User: The target is a HutD-family protein from Brevibacterium, possibly a single domain of it.

Target sequence: MRALASFADRDPIPWANGAGQTTELVSLADSAQLTPGLRPWRLSIARLSRVGPFSALPGMARTFLPTAEVTLDIDGHVHSVPALHPERFHGGQNVSLVDLVEPCFAVNLMVADDGMDPENTAGAMQMSIGQPVPADRLRFVLTLEDGAEYPRFQLLESETGEAVPDEISVAVLHIESVDTHI

Starting minibinder: PELTPEQKEQFRILLELYEARQRQIRRRRRRGLSTRAQIARDAATDRAILSRIDELKKKDPNFDYEDLR

Here is the predicted structure of the unmutated complex.
Amino acid sequence: MRALASFADRDPIPWANGAGQTTELVSLADSAQLTPGLRPWRLSIARLSRVGPFSALPGMARTFLPTAEVTLDIDGHVHSVPALHPERFHGGQNVSLVDLVEPCFAVNLMVADDGMDPENTAGAMQMSIGQPVPADRLRFVLTLEDGAEYPRFQLLESETGEAVPDEISVAVLHIESVDTHI
Amino acid sequence: PELTPEQKEQFRILLELYEARQRQIRRRRRRGLSTRAQIARDAATDRAILSRIDELKKKDPNFDYEDLR
Repeated sequence: MRALASFADRDPIPWANGAGQTTELVSLADSAQLTPGLRPWRLSIARLSRVGPFSALPGMARTFLPTAEVTLDIDGHVHSVPALHPERFHGGQNVSLVDLVEPCFAVNLMVADDGMDPENTAGAMQMSIGQPVPADRLRFVLTLEDGAEYPRFQLLESETGEAVPDEISVAVLHIESVDTHI
Repeated sequence: PELTPEQKEQFRILLELYEARQRQIRRRRRRGLSTRAQIARDAATDRAILSRIDELKKKDPNFDYEDLR
């Protein structure tokens, strides 16, 4: 697999409230070049240091993948998110981290809204863990721990027929359809 | 008051998002794929994005936001 963005090589941006930092791996502009024809997407790694509100970014659907169990308040509804379980919400919602046992990370995928059916995932990058993904739908792999070949939070581009690393935890970035027309 | 690094990043993200959305909306319009409900959702989404951008502009009205592009 071809190595792309690496978390270790990027400067984080601290949050104004001091509760965390964000490192961007793929900007919306980057996504237009990497995956032309797909809905724009953004990939980032947050360092979560203490409880506090998330900044709202309207116009995007968000998939949040924490590396440890956390508790979120989403528009007044509190629930637990297990380690390495994706939680989906909208970037315009009122979200706070309300329980954090120790500092951890979260992988964030944001995908631009397109005004079609809100349930429609056509042309939308998706992120999952622990599920098989057909080789023709797999686009990227993000390492979730240090391995022999790649450091933690290394973004890898997948080409057809390449094996996904199986010795470490990874998140996979994939599409529902090979037809990504807008 | 000046924008924080996080707020400058938010402005950049929202501007990139708005511009990318306008390209997508134009493509759908050319293909005739817009229902009344979809047009309304696009307008509501764009209003939310532009409202957030305006909030950031008000916090630092002397800053040249074109430099963030």

How does this design sit on the target?

Advisor: All structures and binding effects here are a model's informed guesses, not measurements. The binder's first helix makes most of the contacts. Its Glu6 and Gln10 hydrogen-bond to target Ser55, while its Glu9 and Arg12 form salt bridges with target Arg42 and Glu24, respectively. Binder Ile13, Leu14 and Leu17 lie against a largely nonpolar patch including the target's Leu28, Leu57, Pro58 and Met60. The second helix touches target Pro58 and the loop around Gly115.

User: Could I13E/R27M/T45N weaken the interaction?

Advisor: Yes, the predicted weakening is large, and the model cannot place this candidate with confidence. Originally, binder Ile13 rests on target Arg42 and Leu57, Arg27 touches target Ile182, and Thr45 grazes target Gly59 and Asp113. Putting a charge against Leu57 may be costly, but the three mutations cannot be separated.

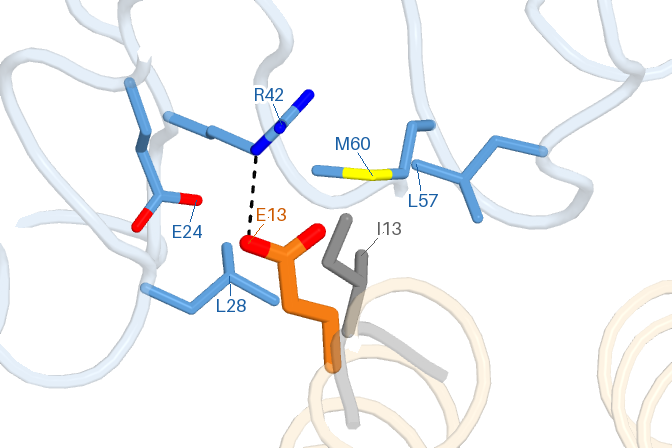
I13E near target Glu24, Leu28, Arg42, Leu57 and Met60, with the old side chain gray, the new one orange and the target's residues blue. The close-ups each come from a single predicted structure, whose polar contacts are dashed; the text counts only contacts that most of the models share.

User: Is N62G favourable for binding?

Advisor: It is predicted to be neutral. This binder loop position makes no lasting contact with the target as either asparagine or glycine.

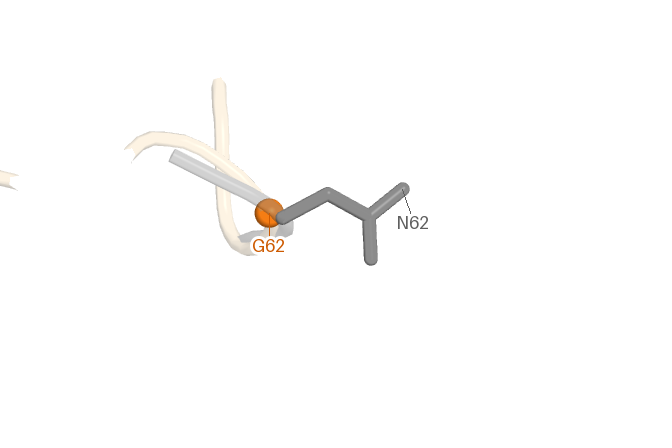
N62G, with no target residue near enough to draw.

User: Is R27E likely to hurt the interaction?

Advisor: No, predicted binding stays about the same. Binder Arg27 touches target Ile182, whereas the glutamate finds no regular partner, so that contact appears dispensable.

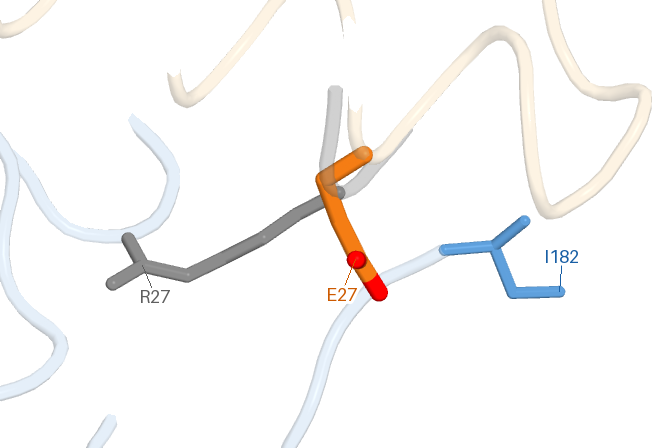
R27E beside target Ile182.

User: Is R27L/R28W/R41W harmful or helpful to the complex?

Advisor: Harmful, in the prediction. Binder Leu27 loses target Ile182, and Trp28 only brushes target Asp114, whose backbone Arg28 hydrogen-bonds. Binder Trp41 lies against target Asp113 and Gly115 without Arg41's hydrogen bonds to the Gly115 and Met116 backbone. Flexible arginines may suit this acidic loop's exposed carbonyls better than bulky rings do.

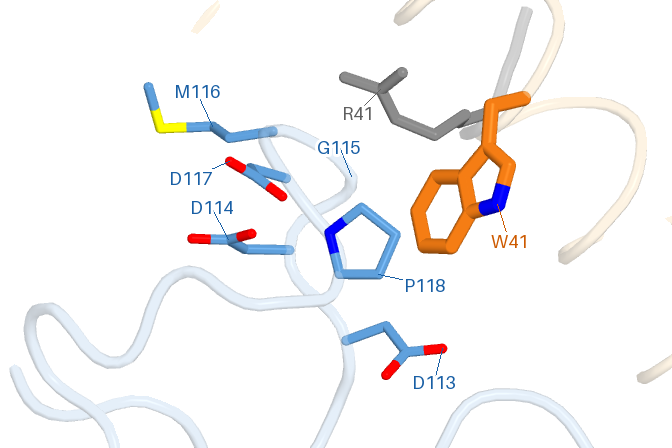
R41W beside the target loop from Asp113 to Pro118.

User: Would you expect Q38W to help the binder engage?

Advisor: No, modelled engagement seems unaffected. The binder's tryptophan meets target Gly115 and Met116 just as the glutamine does, so the larger ring finds no new partner.

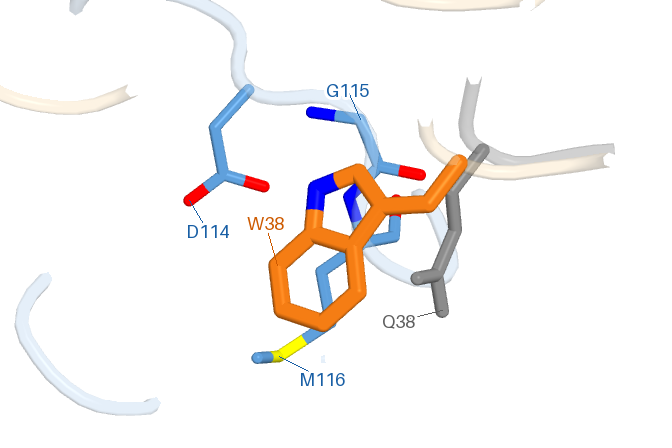
Q38W with target Asp114, Gly115 and Met116.

User: Which direction does binding move with E6Q/Q10R/R41I?

Advisor: Sharply downward, the model predicts. Binder Gln6 keeps target Trp15 and Ala16, and Arg10 keeps target Leu57 and bonds to the Ala56 backbone, but both positions lose their hydrogen bonds to target Ser55. Binder Ile41 cannot replace the arginine's bonds to the target backbone. Binder Leu14 also leaves target Pro58, as Ile49 shifts there from Gly59. The lost polar contacts may together explain the drop.

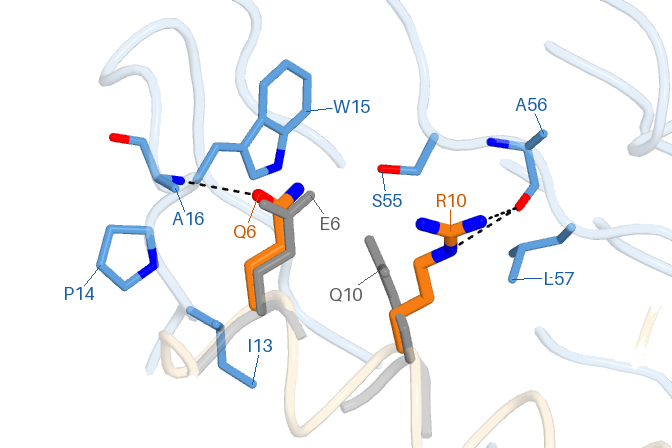
E6Q and Q10R near target Trp15, Ala16, Ser55, Ala56 and Leu57.

User: Could I13W weaken the interaction?

Advisor: Yes, it is expected to weaken it greatly. Binder Trp13 keeps target Arg42 and Leu57 and adds Leu28 and Met60. However, binder Glu6 loses its bond to target Ser55, Glu9 its salt bridge to target Arg42, and Leu14 its contact with target Leu57. The ring is probably too large, gaining contacts by displacing its neighbours.

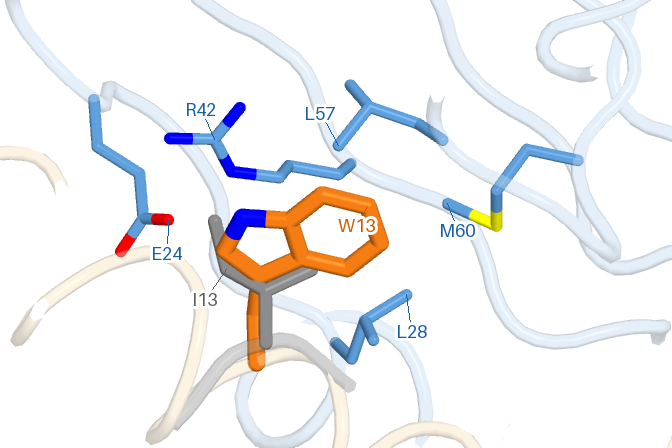
I13W among target Glu24, Leu28, Arg42, Leu57 and Met60.

User: Is A44I a favourable change?

Advisor: Neither favourable nor harmful, by prediction. Position 44 on the binder's second helix has no consistent target contact, even with the larger isoleucine.

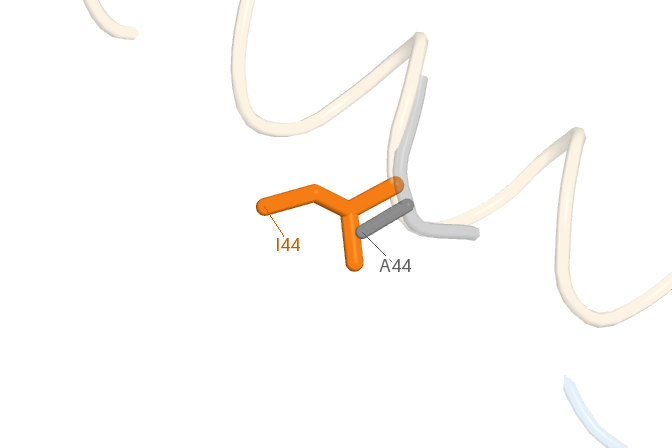
A44I, with no target residue within drawing range.

User: Is L17F/R21Y/D42S likely to hurt?

Advisor: Yes, it is predicted to hurt badly, leaving no reliable bound arrangement. Beforehand, binder Leu17 nestles among target Leu28, Gly59, Met60 and Ala112, Arg21 bonds to the target's Asp113 backbone, and Asp42 skims target Asp114 and Gly115. Phenylalanine may crowd the leucine's site, though the other mutations could also be responsible.

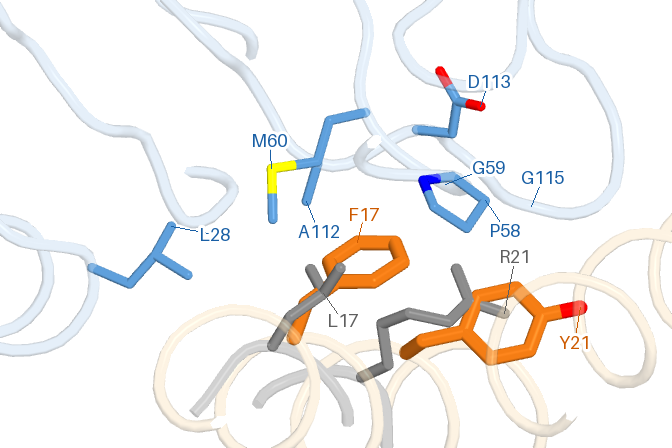
L17F and R21Y near target Leu28, Gly59, Met60, Ala112 and Asp113.

User: Is R52V harmful or helpful?

Advisor: Helpful, according to the model, and this candidate becomes the best design so far. Binder Val52 sits on target Pro58 as the arginine does, and Ile49 now joins it. Binder Gln10 moves its hydrogen bond from target Ser55 to the Ala56 backbone, resting on Ser55 instead of Leu57, while Ala20 eases away from target Pro40. A compact nonpolar side chain plausibly fits the proline ring better than a long charged one.

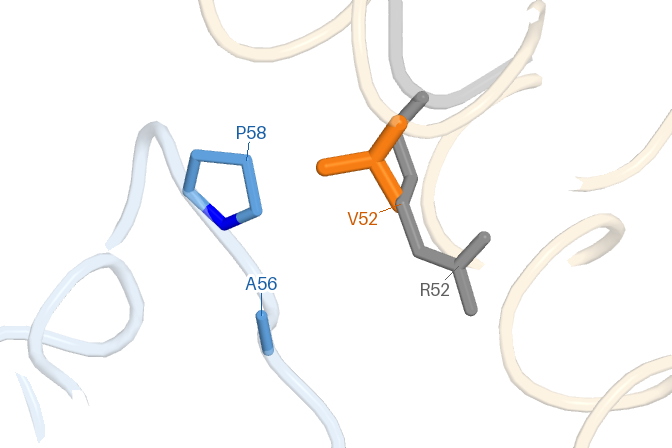
R52V beside target Ala56 and Pro58.

User: With Val52 carried forward, would you expect L14I/A20G/L33Y to help?

Advisor: No, predicted engagement is much the same. Binder Ile14 preserves the leucine's contacts with target Leu57 and Pro58, as suits a similar side chain. Binder Gly20 gives up only a faint touch on target Pro40, and position 33 has no lasting contact either way. Binder Ile49 loses target Gly59 without evident cost.

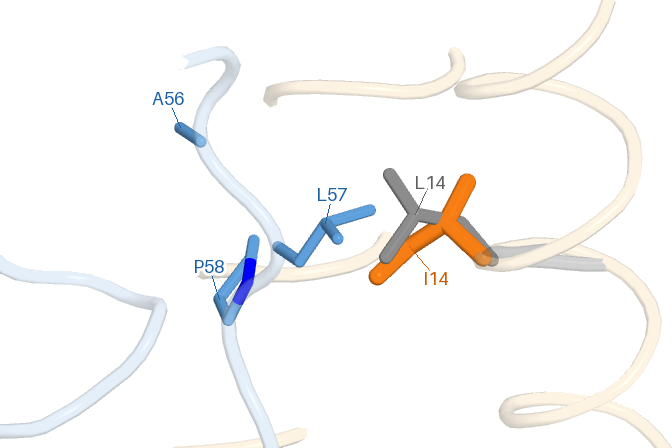
L14I against target Ala56, Leu57 and Pro58.

User: Which way does binding move with T45V/R47K/A48P?

Advisor: It stays flat in the prediction. Binder Val45 settles on target Asp113, which threonine only grazes, Pro48 keeps the alanine's contact with target Pro58, and position 47 stays clear of the target. Binder Glu16 loses its bond to the target's Ala29 backbone, so small gains and losses may cancel.

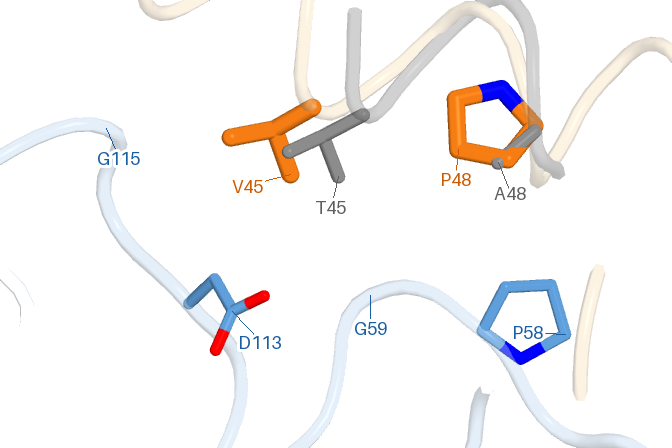
T45V and A48P near target Pro58, Gly59, Asp113 and Gly115.

User: Could D67A weaken the interaction?

Advisor: Unlikely; modelled binding stays similar. Neither side chain in this binder loop holds onto the target. Binder Arg41 stops resting on target Gly115, with no apparent penalty.

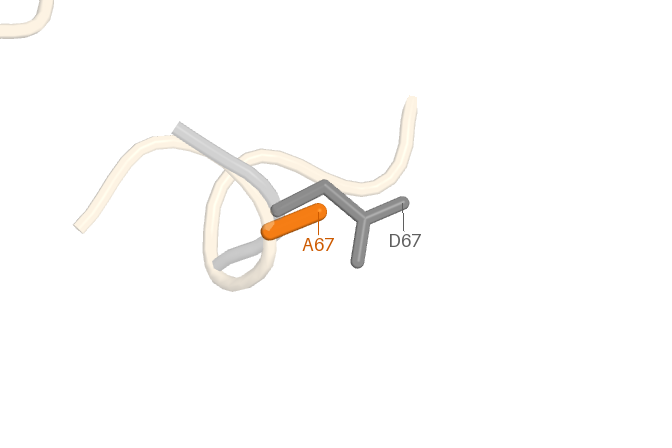
D67A, with no target residue close enough to show.

User: Is E6T/D42H/T45Y favourable?

Advisor: No, it is predicted to be strongly unfavourable. Binder Glu6 lies against target Trp15 and bonds to Ser55, but the shorter threonine scarcely reaches either. Binder His42 trades a bond to the target's Gly115 backbone for one to Asp117. Binder Tyr45 spreads over target Gly59 and Asp113 to Gly115, bonding to Asp113. Elsewhere, binder Thr4 gains target Ala16, and Arg28 loses its bond to target Asp114. Losing Glu6's contacts may outweigh the additions, although crowding of the loop is also possible.

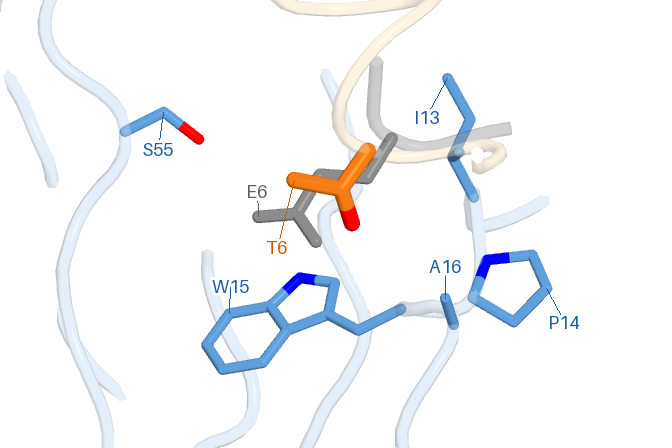
E6T near target Pro14, Trp15, Ala16 and Ser55.

User: Is K58A likely to hurt?

Advisor: No, the computed interaction is essentially unchanged. Binder position 58, on the second helix, has no regular target partner before or after.

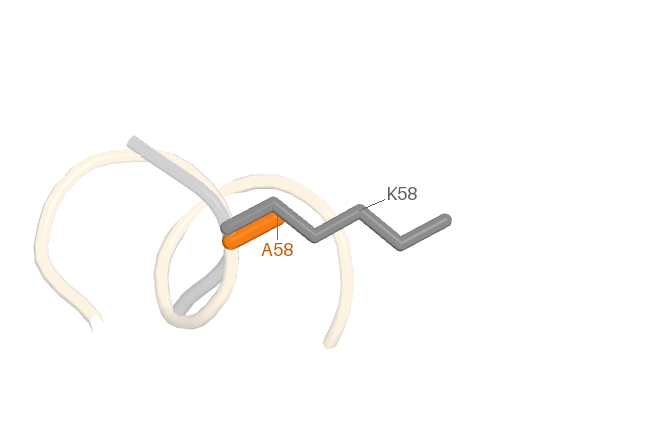
K58A, with no target residue nearby to draw.

User: Is P1G/A20L/Q24I harmful or helpful?

Advisor: The prediction is helpful, making this the best design so far. Binder Leu20 reaches target Leu28 and Pro40, where alanine hardly meets Pro40. Binder Ile24 keeps the glutamine's contact with target Pro40 and adds Met116 and Pro118. Position 1 stays out of contact. Binder Arg21 and Ile25 also gain target Met116, and Arg27 forms a salt bridge with target Glu119. In exchange, binder Leu17 loses target Ala112, and Arg21 and Arg28 lose their bonds to the target's Asp113 and Asp114 backbone. Broader nonpolar coverage probably explains the gain, though no single mutation can be credited.

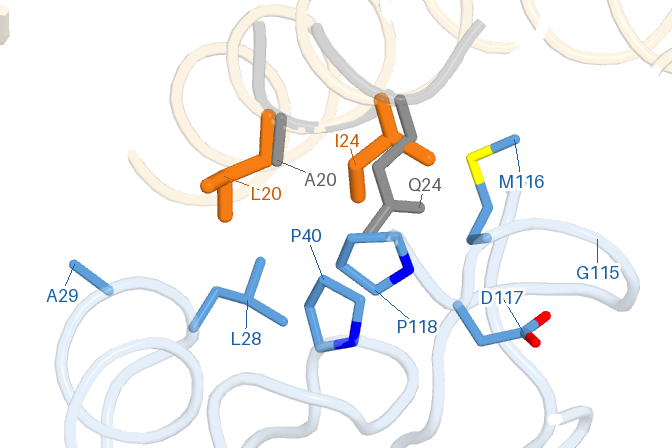
Q24I and A20L near target Leu28, Pro40, Met116 and Pro118.

User: Keeping those three mutations too, would you expect Q10S to help?

Advisor: No, it is expected to hinder engagement. Binder Gln10 rests on target Ser55 and bonds to the Ala56 backbone, whereas serine makes only a hydrogen bond to Ser55. It seems too short to provide both packing and a polar contact.

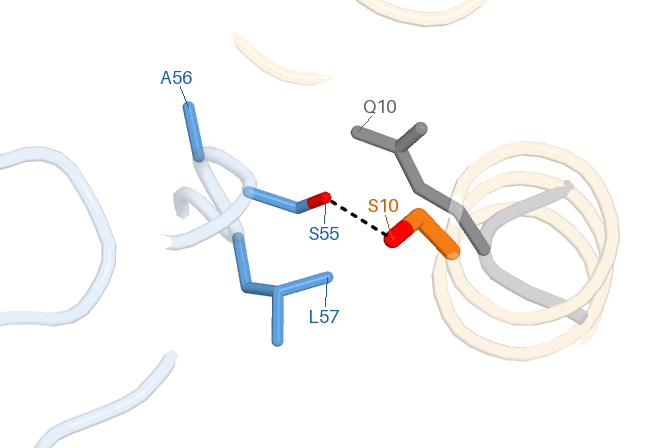
Q10S beside target Ser55, Ala56 and Leu57.

User: Which direction does binding move with A48V?

Advisor: Predicted binding stays level. Binder Val48 touches target Pro58 just as alanine does. Binder Leu17 regains target Ala112, Arg21 bonds again to target Asp113, and Arg28 forms a salt bridge with target Asp114. However, binder Arg21 and Ile24 lose target Met116, and Ile24 also loses Pro118, suggesting an even trade.

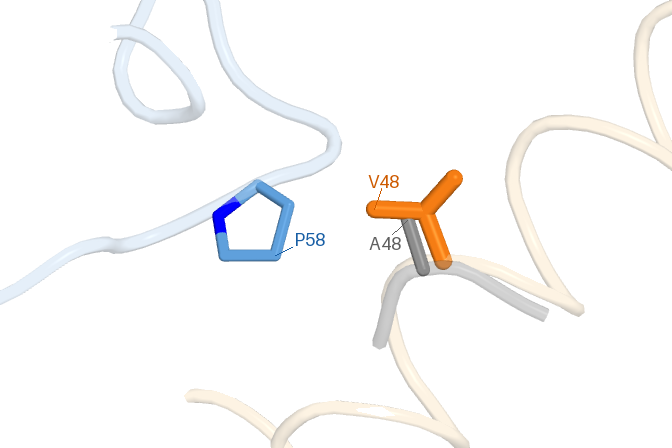
A48V beside target Pro58.

User: Which design is best overall, and what does this target want?

Advisor: The design carrying P1G/A20L/Q24I/R52V has a confidently modelled interface and is predicted to bind far better than the start.

Final sequence: GELTPEQKEQFRILLELYELRQRIIRRRRRRGLSTRAQIARDAATDRAILSVIDELKKKDPNFDYEDLR

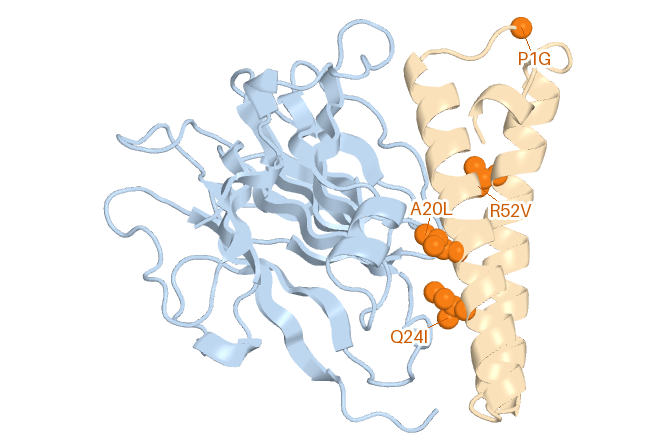
The final complex, with the target pale blue, the binder pale orange and the side chains that differ from the start as orange spheres.

The predictions favour medium-sized aliphatic side chains along the binder's first helix. Ile13, Leu14 and Leu17 cover the target's Leu28 and Leu57 to Met60 patch, and Leu20 and Ile24 extend that coverage to target Pro40, Met116 and Pro118. On the second helix, compact Val52 suits target Pro58, alongside Ala48 and Ile49.

Around this core, they favour polar side chains with enough reach: binder Glu6 for target Trp15 and Ser55, and Gln10 for the target's Ala56 backbone. Binder Glu9 and Arg12 keep their salt bridges to target Arg42 and Glu24, and the binder's arginines complement the acidic loop around target Asp114 and Glu119.

They argue against tryptophan at binder position 13 and serine at 10. Charge at 13, aromatics at 17 and 21, and replacing Glu6, Arg28 or Arg41 also look risky, though that evidence comes only from combined mutations. Changes at binder positions away from the target, such as 44, 58, 62 and 67, make little predicted difference.